Designing a minibinder against a PemK/MazF family toxin

The target is a type II toxin-antitoxin system PemK/MazF family toxin from Jiangella.

Target sequence: MNPGELWSLEDGNTRLVLSHPTYNASKANLVVTCPVVREPRSFQPFAVPISNGHVLADRLMTHPRHWLIEQRGELTDAELAAVHEHLSFLLDL

Starting binder sequence: SEEEEELFQNILLMFQLLFSPDPRARRFAKRVASQHYDVEEGRKSVESNGELRKLVREFAKTRDEEIVRELVKKYSAEPIVLMGVIVMEELQ

Predicted structure:
């Protein structure tokens, strides 16, 4: 499980994995993700456009890794870089 | 409506970034606009809209959020965001 991967939850919702591979593989059973939606209801500055939807980059969540049940894809390097840029601004890094 | 209120809140945030005293916030907001819209082509479609320009310039001076409420009633998000970029660049 690697940052940039798109995974489904049991309810069918999609999450983008952001946390480091070593963290994801640890005994903690935790991962940091953002939601991915097909279309936000309206313009949102932190809704990052990707090929099949939008990453809500300001909606970070740390949750159990096992909530993620199936990989559905992966962001391109350019798409992930855009998400990282939004996070860097959001977190004042 | 709920949809209008959501758009209002997001446009207000975008304008707070575009017209921030912090140059990092202004550069970020301009990049956000370019990620959502074709700013060069879209600029041509909005630059002649004097009413939209006047309202956005008034917000830049007063920071009155009620101006954003008027904007979202009259326009969709794209022309509002694009005029925000135009006015921000005019004010440097």
């Amino acid at each position: 499980m690697n940052p940039g991967e798109l995974w489904s939850l049991e309810d069918g919702n999609t999450r983008l994995v952001l946390s480091h591979p070593t963290y994801n593989a640890s005994k903690a059973n935790l991962v940091v993700t953002c939601p991915v939606v097909r279309e936000p209801r309206s313009f949102q500055p932190f809704a990052v456009p990707i090929s099949n939807g939008h990453v809500l980059a300001d909606r970070l969540m740390t949750h159990p890794r096992h909530w993620l049940i199936e990989q559905r894809g992966e962001l391109t390097d350019a798409e992930l870089a855009a998400v990282h840029e939004h996070l860097s601004f959001l977190l004042d890094l | 409506s709920e949809e209008e209120e959501e758009l209002f809140q997001n446009i207000l945030l975008m304008f707070q970034l575009l017209f921030s005293p912090d140059p990092r916030a202004r550069r970020f907001a301009k990049r956000v606009a370019s990620q959502h819209y074709d700013v060069e082509e879209g600029r041509k479609s909005v630059e002649s809209n004097g009413e939209l320009r006047k309202l956005v310039r008034e917000f830049a001076k007063t920071r009155d959020e009620e101006i954003v409420r008027e904007l979202v009633k009259k326009y969709s998000a794209e022309p509002i965001v694009l005029m925000g970029v135009i006015v921000m660049e005019e004010l440097q």

All structures and binding changes described here are computed predictions, not laboratory measurements.

Variant 1. What does L17V/R24L/V32N do to the starting binder? Its Leu17 and Arg24 touch target Phe89, and its Val32 touches target Pro45. Arg24 also bonds to the target backbone at Ser88 and Leu93 and forms a salt bridge with target Asp92. Result: The variant scores far below the start, and no reliable bound pose emerges. Losing Arg24's polar bonds may contribute, though the edits cannot be separated.

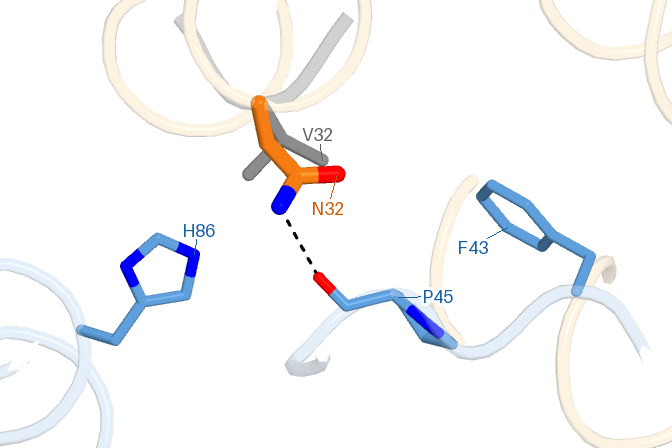
V32N near target Phe43, Pro45 and His86, with the old side chain gray, the new one orange and target residues blue. Only one of the repeated predictions is pictured each time, with dashes for its possible hydrogen bonds; the description keeps to bonds found in a majority of the models.

Variant 2. How does R31K/H36Y fare in helix 2? Binder Arg31 pairs with target Glu85, while His36 touches target Phe43 and Pro49 and bonds to the Ala47 backbone. Result: It scores about level with the start, which remains the running best. Lys31 keeps the salt bridge, and Tyr36 touches Phe43 and bonds to target Gln44's backbone, apparently an even trade.

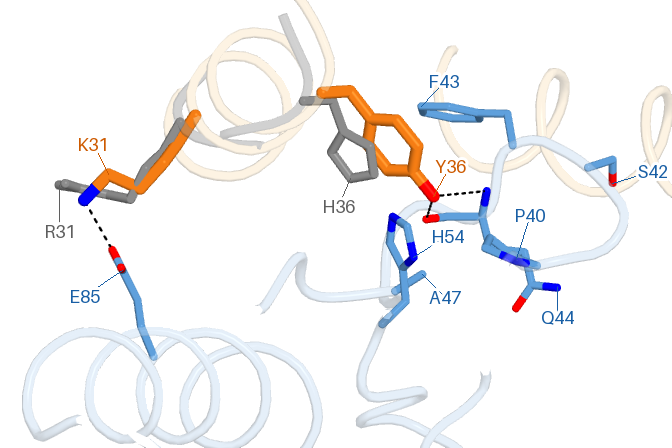
H36Y and R31K with target residues including Phe43, Gln44, Ala47 and Glu85.

Variant 3. What follows from I11R/F28L/Q35S? Binder Ile11 rests on target Phe43, Phe28 lies against target Phe46, His86 and Phe89, and Gln35 hydrogen-bonds to that histidine. Result: Predicted binding is far weaker than the start's, and the binder cannot be placed with confidence. A charge beside Phe43 or the loss of Phe28's ring could each disrupt hydrophobic packing.

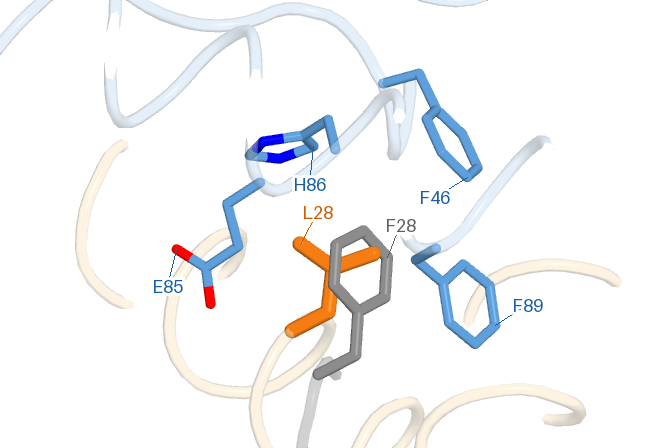
F28L beside target Phe46, Glu85, His86 and Phe89.

Variant 4. What happens with A25S/Q35V in helix 2, where binder Ala25 touches target Phe89 and Gln35 bonds to target His86? Result: This variant scores above the start and becomes the running best. Ser25 stays on Phe89 and Val35 meets target Pro49, while binder Leu13 slips from target Pro45. The nonpolar contact with Pro49 may explain the gain, but neither edit is tested alone.

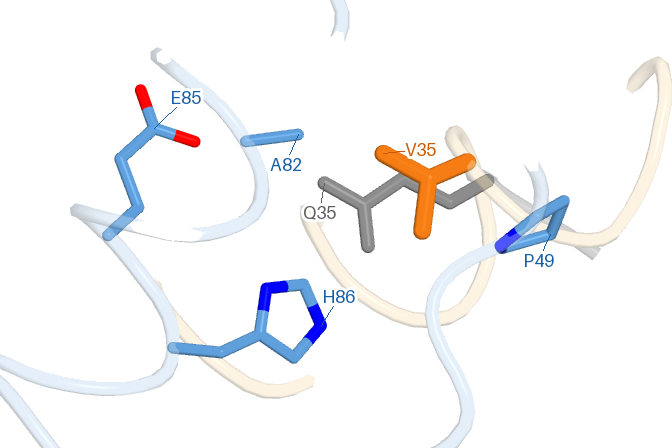
Q35V near target Pro49, Ala82, Glu85 and His86.

Variant 5. How does helix 1 respond to E3Q/L17A? Binder Glu3 only grazes target Arg41 and Ser42, whereas Leu17 sits against target Phe89. Result: The variant falls far below the running best. Neither new residue holds a steady contact, binder Arg24 and Ser25 leave Phe89, and Leu7 leaves Ser42. Alanine is probably too small to support the packing around Phe89.

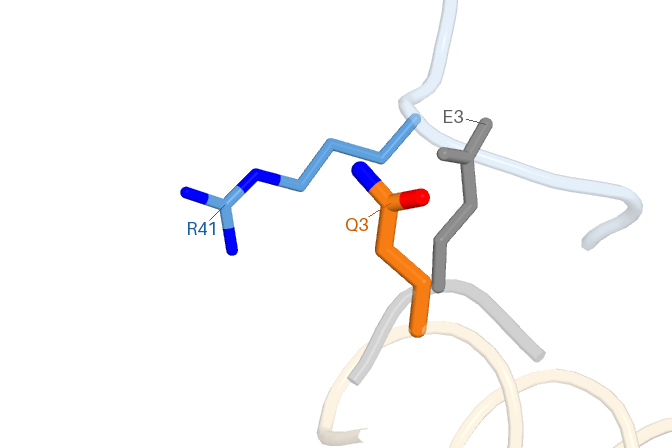
E3Q beside target Arg41.

Variant 6. What is the effect of E6T/L7T/H36R? Binder Glu6 bonds to target Gln44, and Leu7 touches target Ser42. Binder His36 contacts target Phe43, Pro49 and the backbone of Gln44 and Ala47. Result: It is predicted to bind more weakly than the running best. Arg36 adds bonds to target His86 and the Pro45 backbone, but both threonines merely brush Ser42, and binder Glu2 loses its salt bridge to target Arg41. A looser helix 1 may outweigh the added bonds.

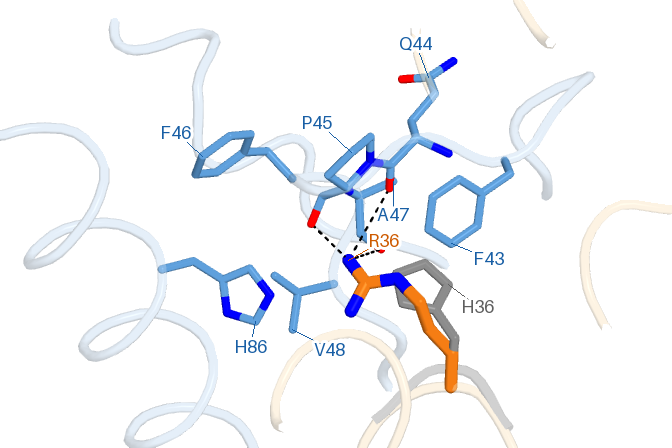
H36R with the target stretch from Phe43 to Val48, and target His86.

Variant 7. What does E2D/F28D do, given that binder Glu2 pairs with target Arg41 and Phe28 nestles among target Phe46, His86 and Phe89? Result: It scores far below the running best, with no dependable pose. The likelier cause is Asp28, since a small charged group is a poor replacement for a ring among aromatic side chains.

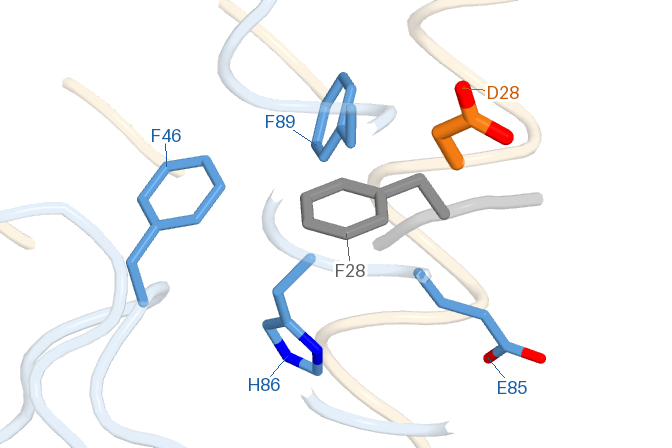
F28D beside target Phe46, Glu85, His86 and Phe89.

Variant 8. What about E2Y/L13Y/F28L? Binder Glu2 pairs with target Arg41, Leu13 skims target Pro45 and Phe46, and Phe28 meets target Phe46, His86 and Phe89. Result: Modelled binding is far weaker than for the running best, and the pose is uncertain. F28L also appears in variant 3, which suggests that leucine cannot replace the ring, although other edits accompany it both times.

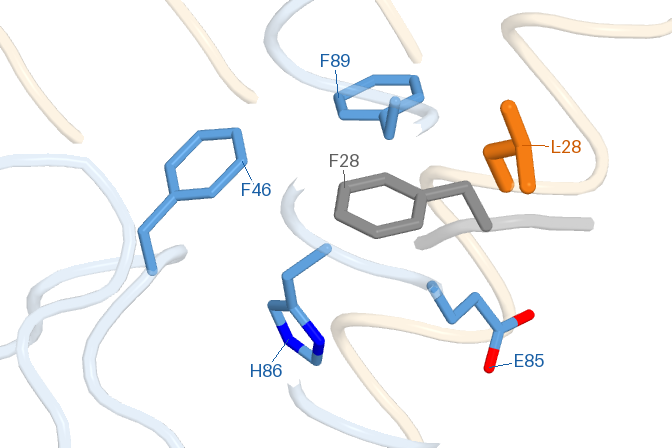
F28L with target Phe46, Glu85, His86 and Phe89.

Variant 9. How does E2W/N10Y/R31N compare? Binder Glu2 and Arg31 form salt bridges with target Arg41 and Glu85. Binder Asn10 lies along target Phe43, Gln44 and Pro45, bonding to Phe43's backbone. Result: It lands far below the running best. Trp2 touches Arg41 and Asn31 hydrogen-bonds to Glu85, but neither is charged, and Tyr10 packs without the backbone bond. Binder Glu6 and Leu7 also lose contacts with that target loop, so several losses probably add up.

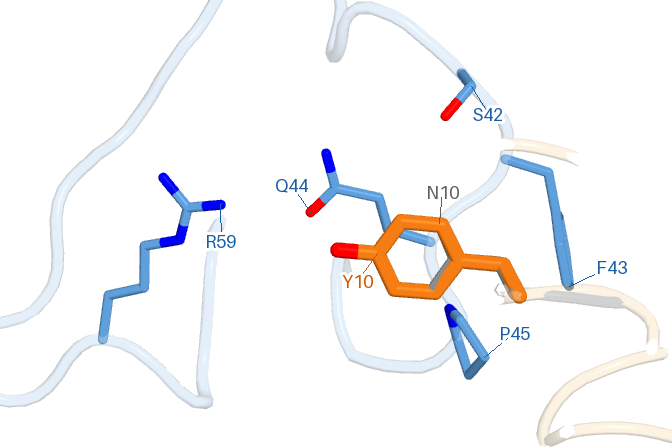
N10Y near target Ser42, Phe43, Gln44, Pro45 and Arg59.

Variant 10. What does M14Q do in helix 1, where binder Met14 leans on target Phe43? Result: Predicted binding is about unchanged, and the edit is not kept. Gln14 still touches Phe43, as binder Val32 now does, and Leu13 regains target Pro45. Glutamine's similar length may let it stand in for methionine.

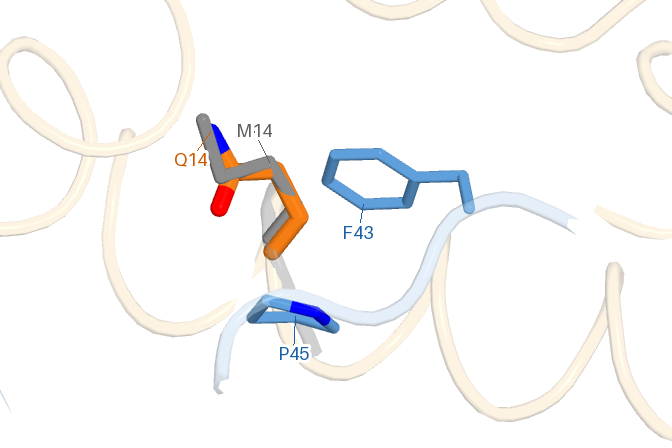
M14Q beside target Phe43 and Pro45.

Variant 11. What comes of E2D/M14L/A77W? Binder Glu2 pairs with target Arg41, while Met14 and helix 6's Ala77 both touch target Phe43. Result: The variant scores below the running best. Asp2 has no steady partner. Leu14, Trp77 and Val32 of the binder contact Phe43, but its Tyr37 loses that ring and its His36 leaves target Pro49. The bulky tryptophan may crowd the pocket around Phe43.

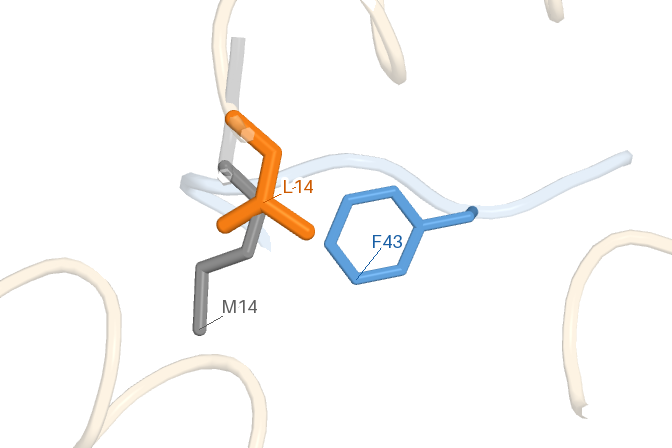
M14L beside target Phe43.

Variant 12. How does V35E fare, with binder Val35 resting on target Pro49? Result: It is predicted to bind more tightly and becomes the running best. Glu35 keeps Pro49 while packing against and hydrogen-bonding to target His86. Binder Arg24 gains a bond to target Ser88 and Val32 reaches target Phe43, though His36 leaves Pro49. Glutamate seems to combine valine's packing with the polar bond that glutamine offered.

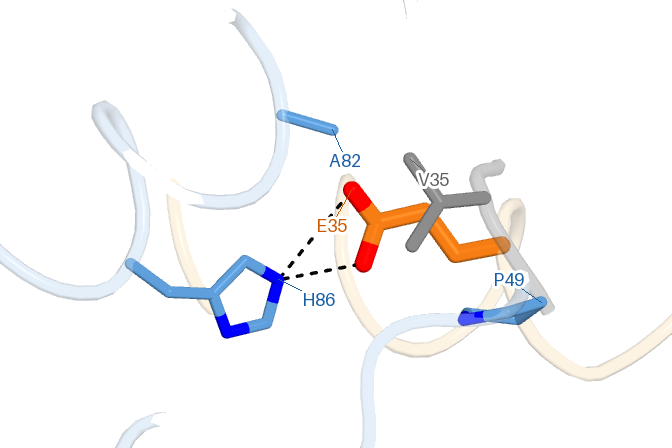
V35E near target Pro49, Ala82 and His86.

Variant 13. What does E35D change, where binder Glu35 spans target Pro49 and His86? Result: The variant scores below the running best. Asp35 retains Pro49 but loses His86. The charge is the same and the side chain is one carbon shorter, so reach appears to matter here.

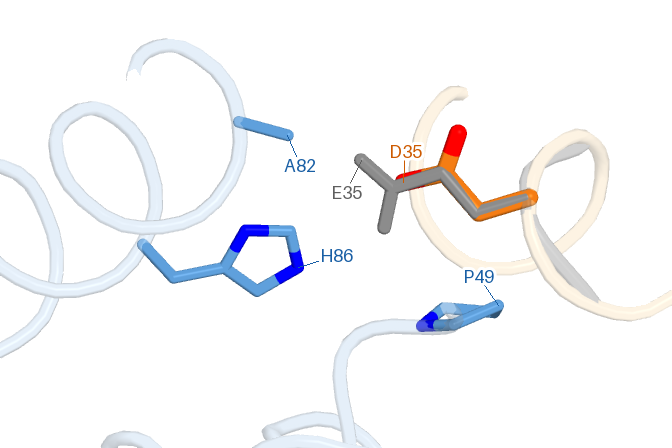
E35D near target Pro49, Ala82 and His86.

Variant 14. What happens with L17F/R31M/K54R? Binder Leu17 touches target Phe89, Arg31 now simply rests against target Glu85, and Lys54 in helix 4 has no steady target contact. Result: Scoring above the running best, this variant takes its place. Phe17 contacts target Phe46 as well as Phe89, Met31 covers target Glu85 and His86, and Arg54 stays out of the interface. Broader packing at binder positions 17 and 31 is the likely benefit, though the share of each is unknown.

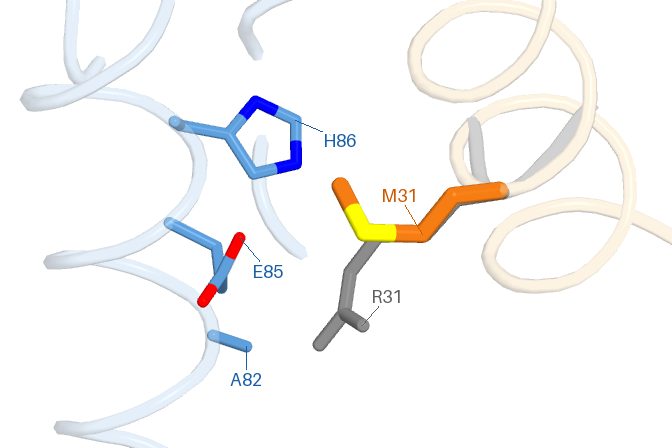
R31M beside target Ala82, Glu85 and His86.

Variant 15. What does E2D do alone, now that binder Glu2 only grazes target Arg41? Result: It scores level with the running best and is not carried forward. Asp2 grazes Arg41 too, which suggests that the other edits drive the drops in variants 7 and 11.

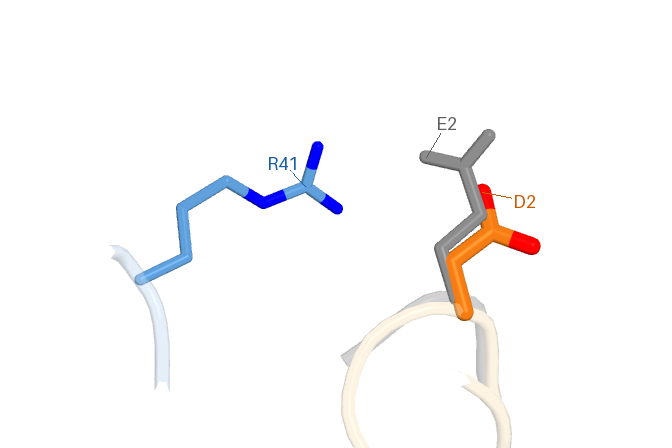
E2D beside target Arg41.

Variant 16. How does F17Y/V32L/Y37V compare? Binder Phe17 touches target Phe46 and Phe89, Val32 touches target Phe43 and Pro45, and the binder's loop residue Tyr37 also meets Phe43. Result: It is predicted to bind far more weakly than the running best. Tyr17 keeps its partners, but Leu32 shifts to target His86 and Val37 loses steady contact. Binder Leu7, Asn10 and Arg24 also shed contacts, although His36 gains a bond to Pro45's backbone. Opening the pocket around Phe43 is a plausible cause.

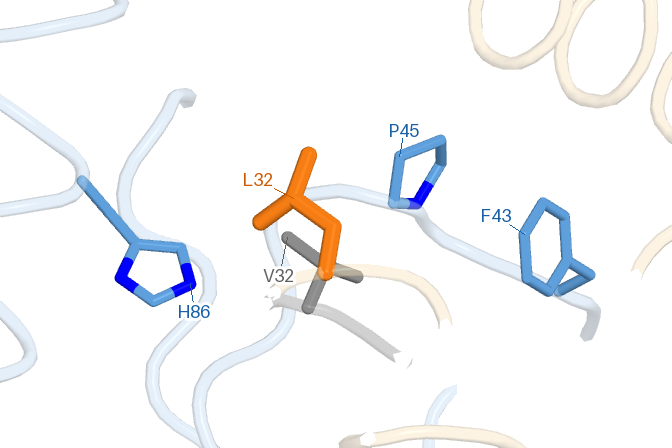
V32L near target Phe43, Pro45 and His86.

Variant 17. What is the effect of I67V in helix 5, where binder Ile67 has no steady target contact? Result: The variant roughly matches the running best and is not kept. Val67 also stays clear of the target, as expected for a mild change outside the interface.

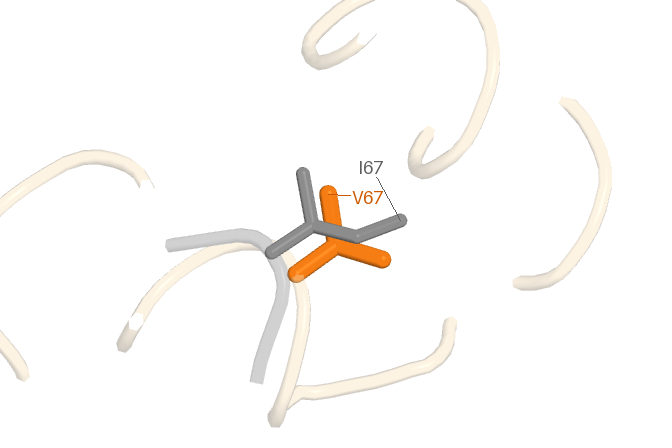
I67V, with no target residue close enough to be drawn.

Variant 18. What follows from E35K/H36R? Binder Glu35 holds target Pro49 and His86, while His36 touches target Phe43 and bonds to the backbone of Gln44 and Ala47. Result: It scores far below the running best. Lys35 makes only glancing contacts, and binder Arg24 loses a bond to target Ser88. Arg36 trades Phe43 for Pro49 and bonds to His86 and the target backbone at Pro45 and Ala47. Losing Glu35's hold on His86 probably hurts, as in variant 13, and Arg36 may add to the cost.

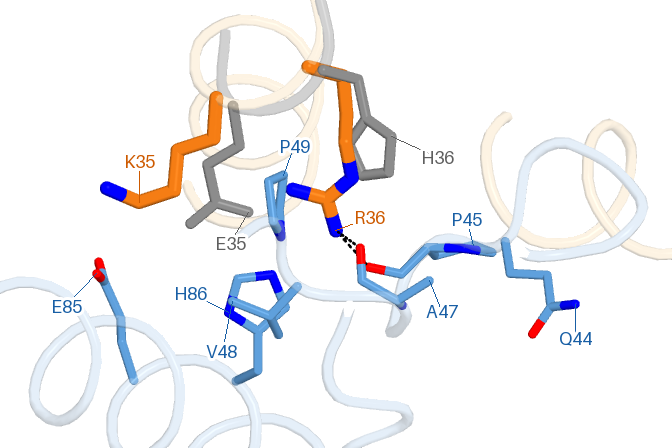
H36R and E35K with target residues including Pro45, Ala47, Pro49 and His86.

The overall best is variant 14, which carries L17F/A25S/R31M/Q35E/K54R relative to the start and is predicted to bind far more tightly than that design.

Final binder sequence: SEEEEELFQNILLMFQFLFSPDPRSRRFAKMVASEHYDVEEGRKSVESNGELRRLVREFAKTRDEEIVRELVKKYSAEPIVLMGVIVMEELQ

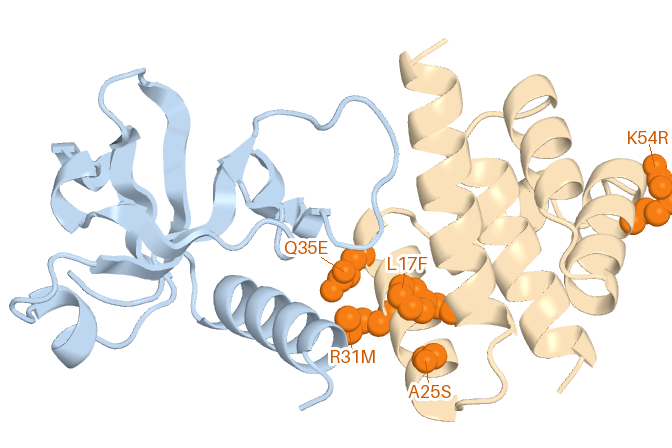
The final complex, with the target pale blue, the binder pale orange and side chains that differ from the start as orange spheres.

What does this target want from a binder? The predictions favor close packing on two aromatic patches. Target Phe43 is surrounded by binder Ile11, Met14, Val32, His36, Tyr37, Ala77 and Val81, while binder Asn10 and His36 bond to the backbone of its loop. Target Phe46 and Phe89 are best served by phenylalanines at binder positions 17 and 28, with Met31 covering nearby target Glu85 and His86.

Around these patches, the predictions favor polar side chains with enough reach. The clearest case is binder Glu35, which spans target Pro49 and His86 and scores above both valine and aspartate. Binder Arg24 ties down target Ser88, Asp92 and Leu93, and binder Glu6 and Leu7 engage target Arg41, Ser42 and Gln44. The binder edits E2D, M14Q and I67V make little predicted difference.

The predictions argue against removing the ring at binder position 28, shrinking 17 or 37, adding bulk at 10, 32 or 77, and placing positive charge at 35 or 36. These warnings come from combined edits, so each is less certain than the preference for glutamate at position 35.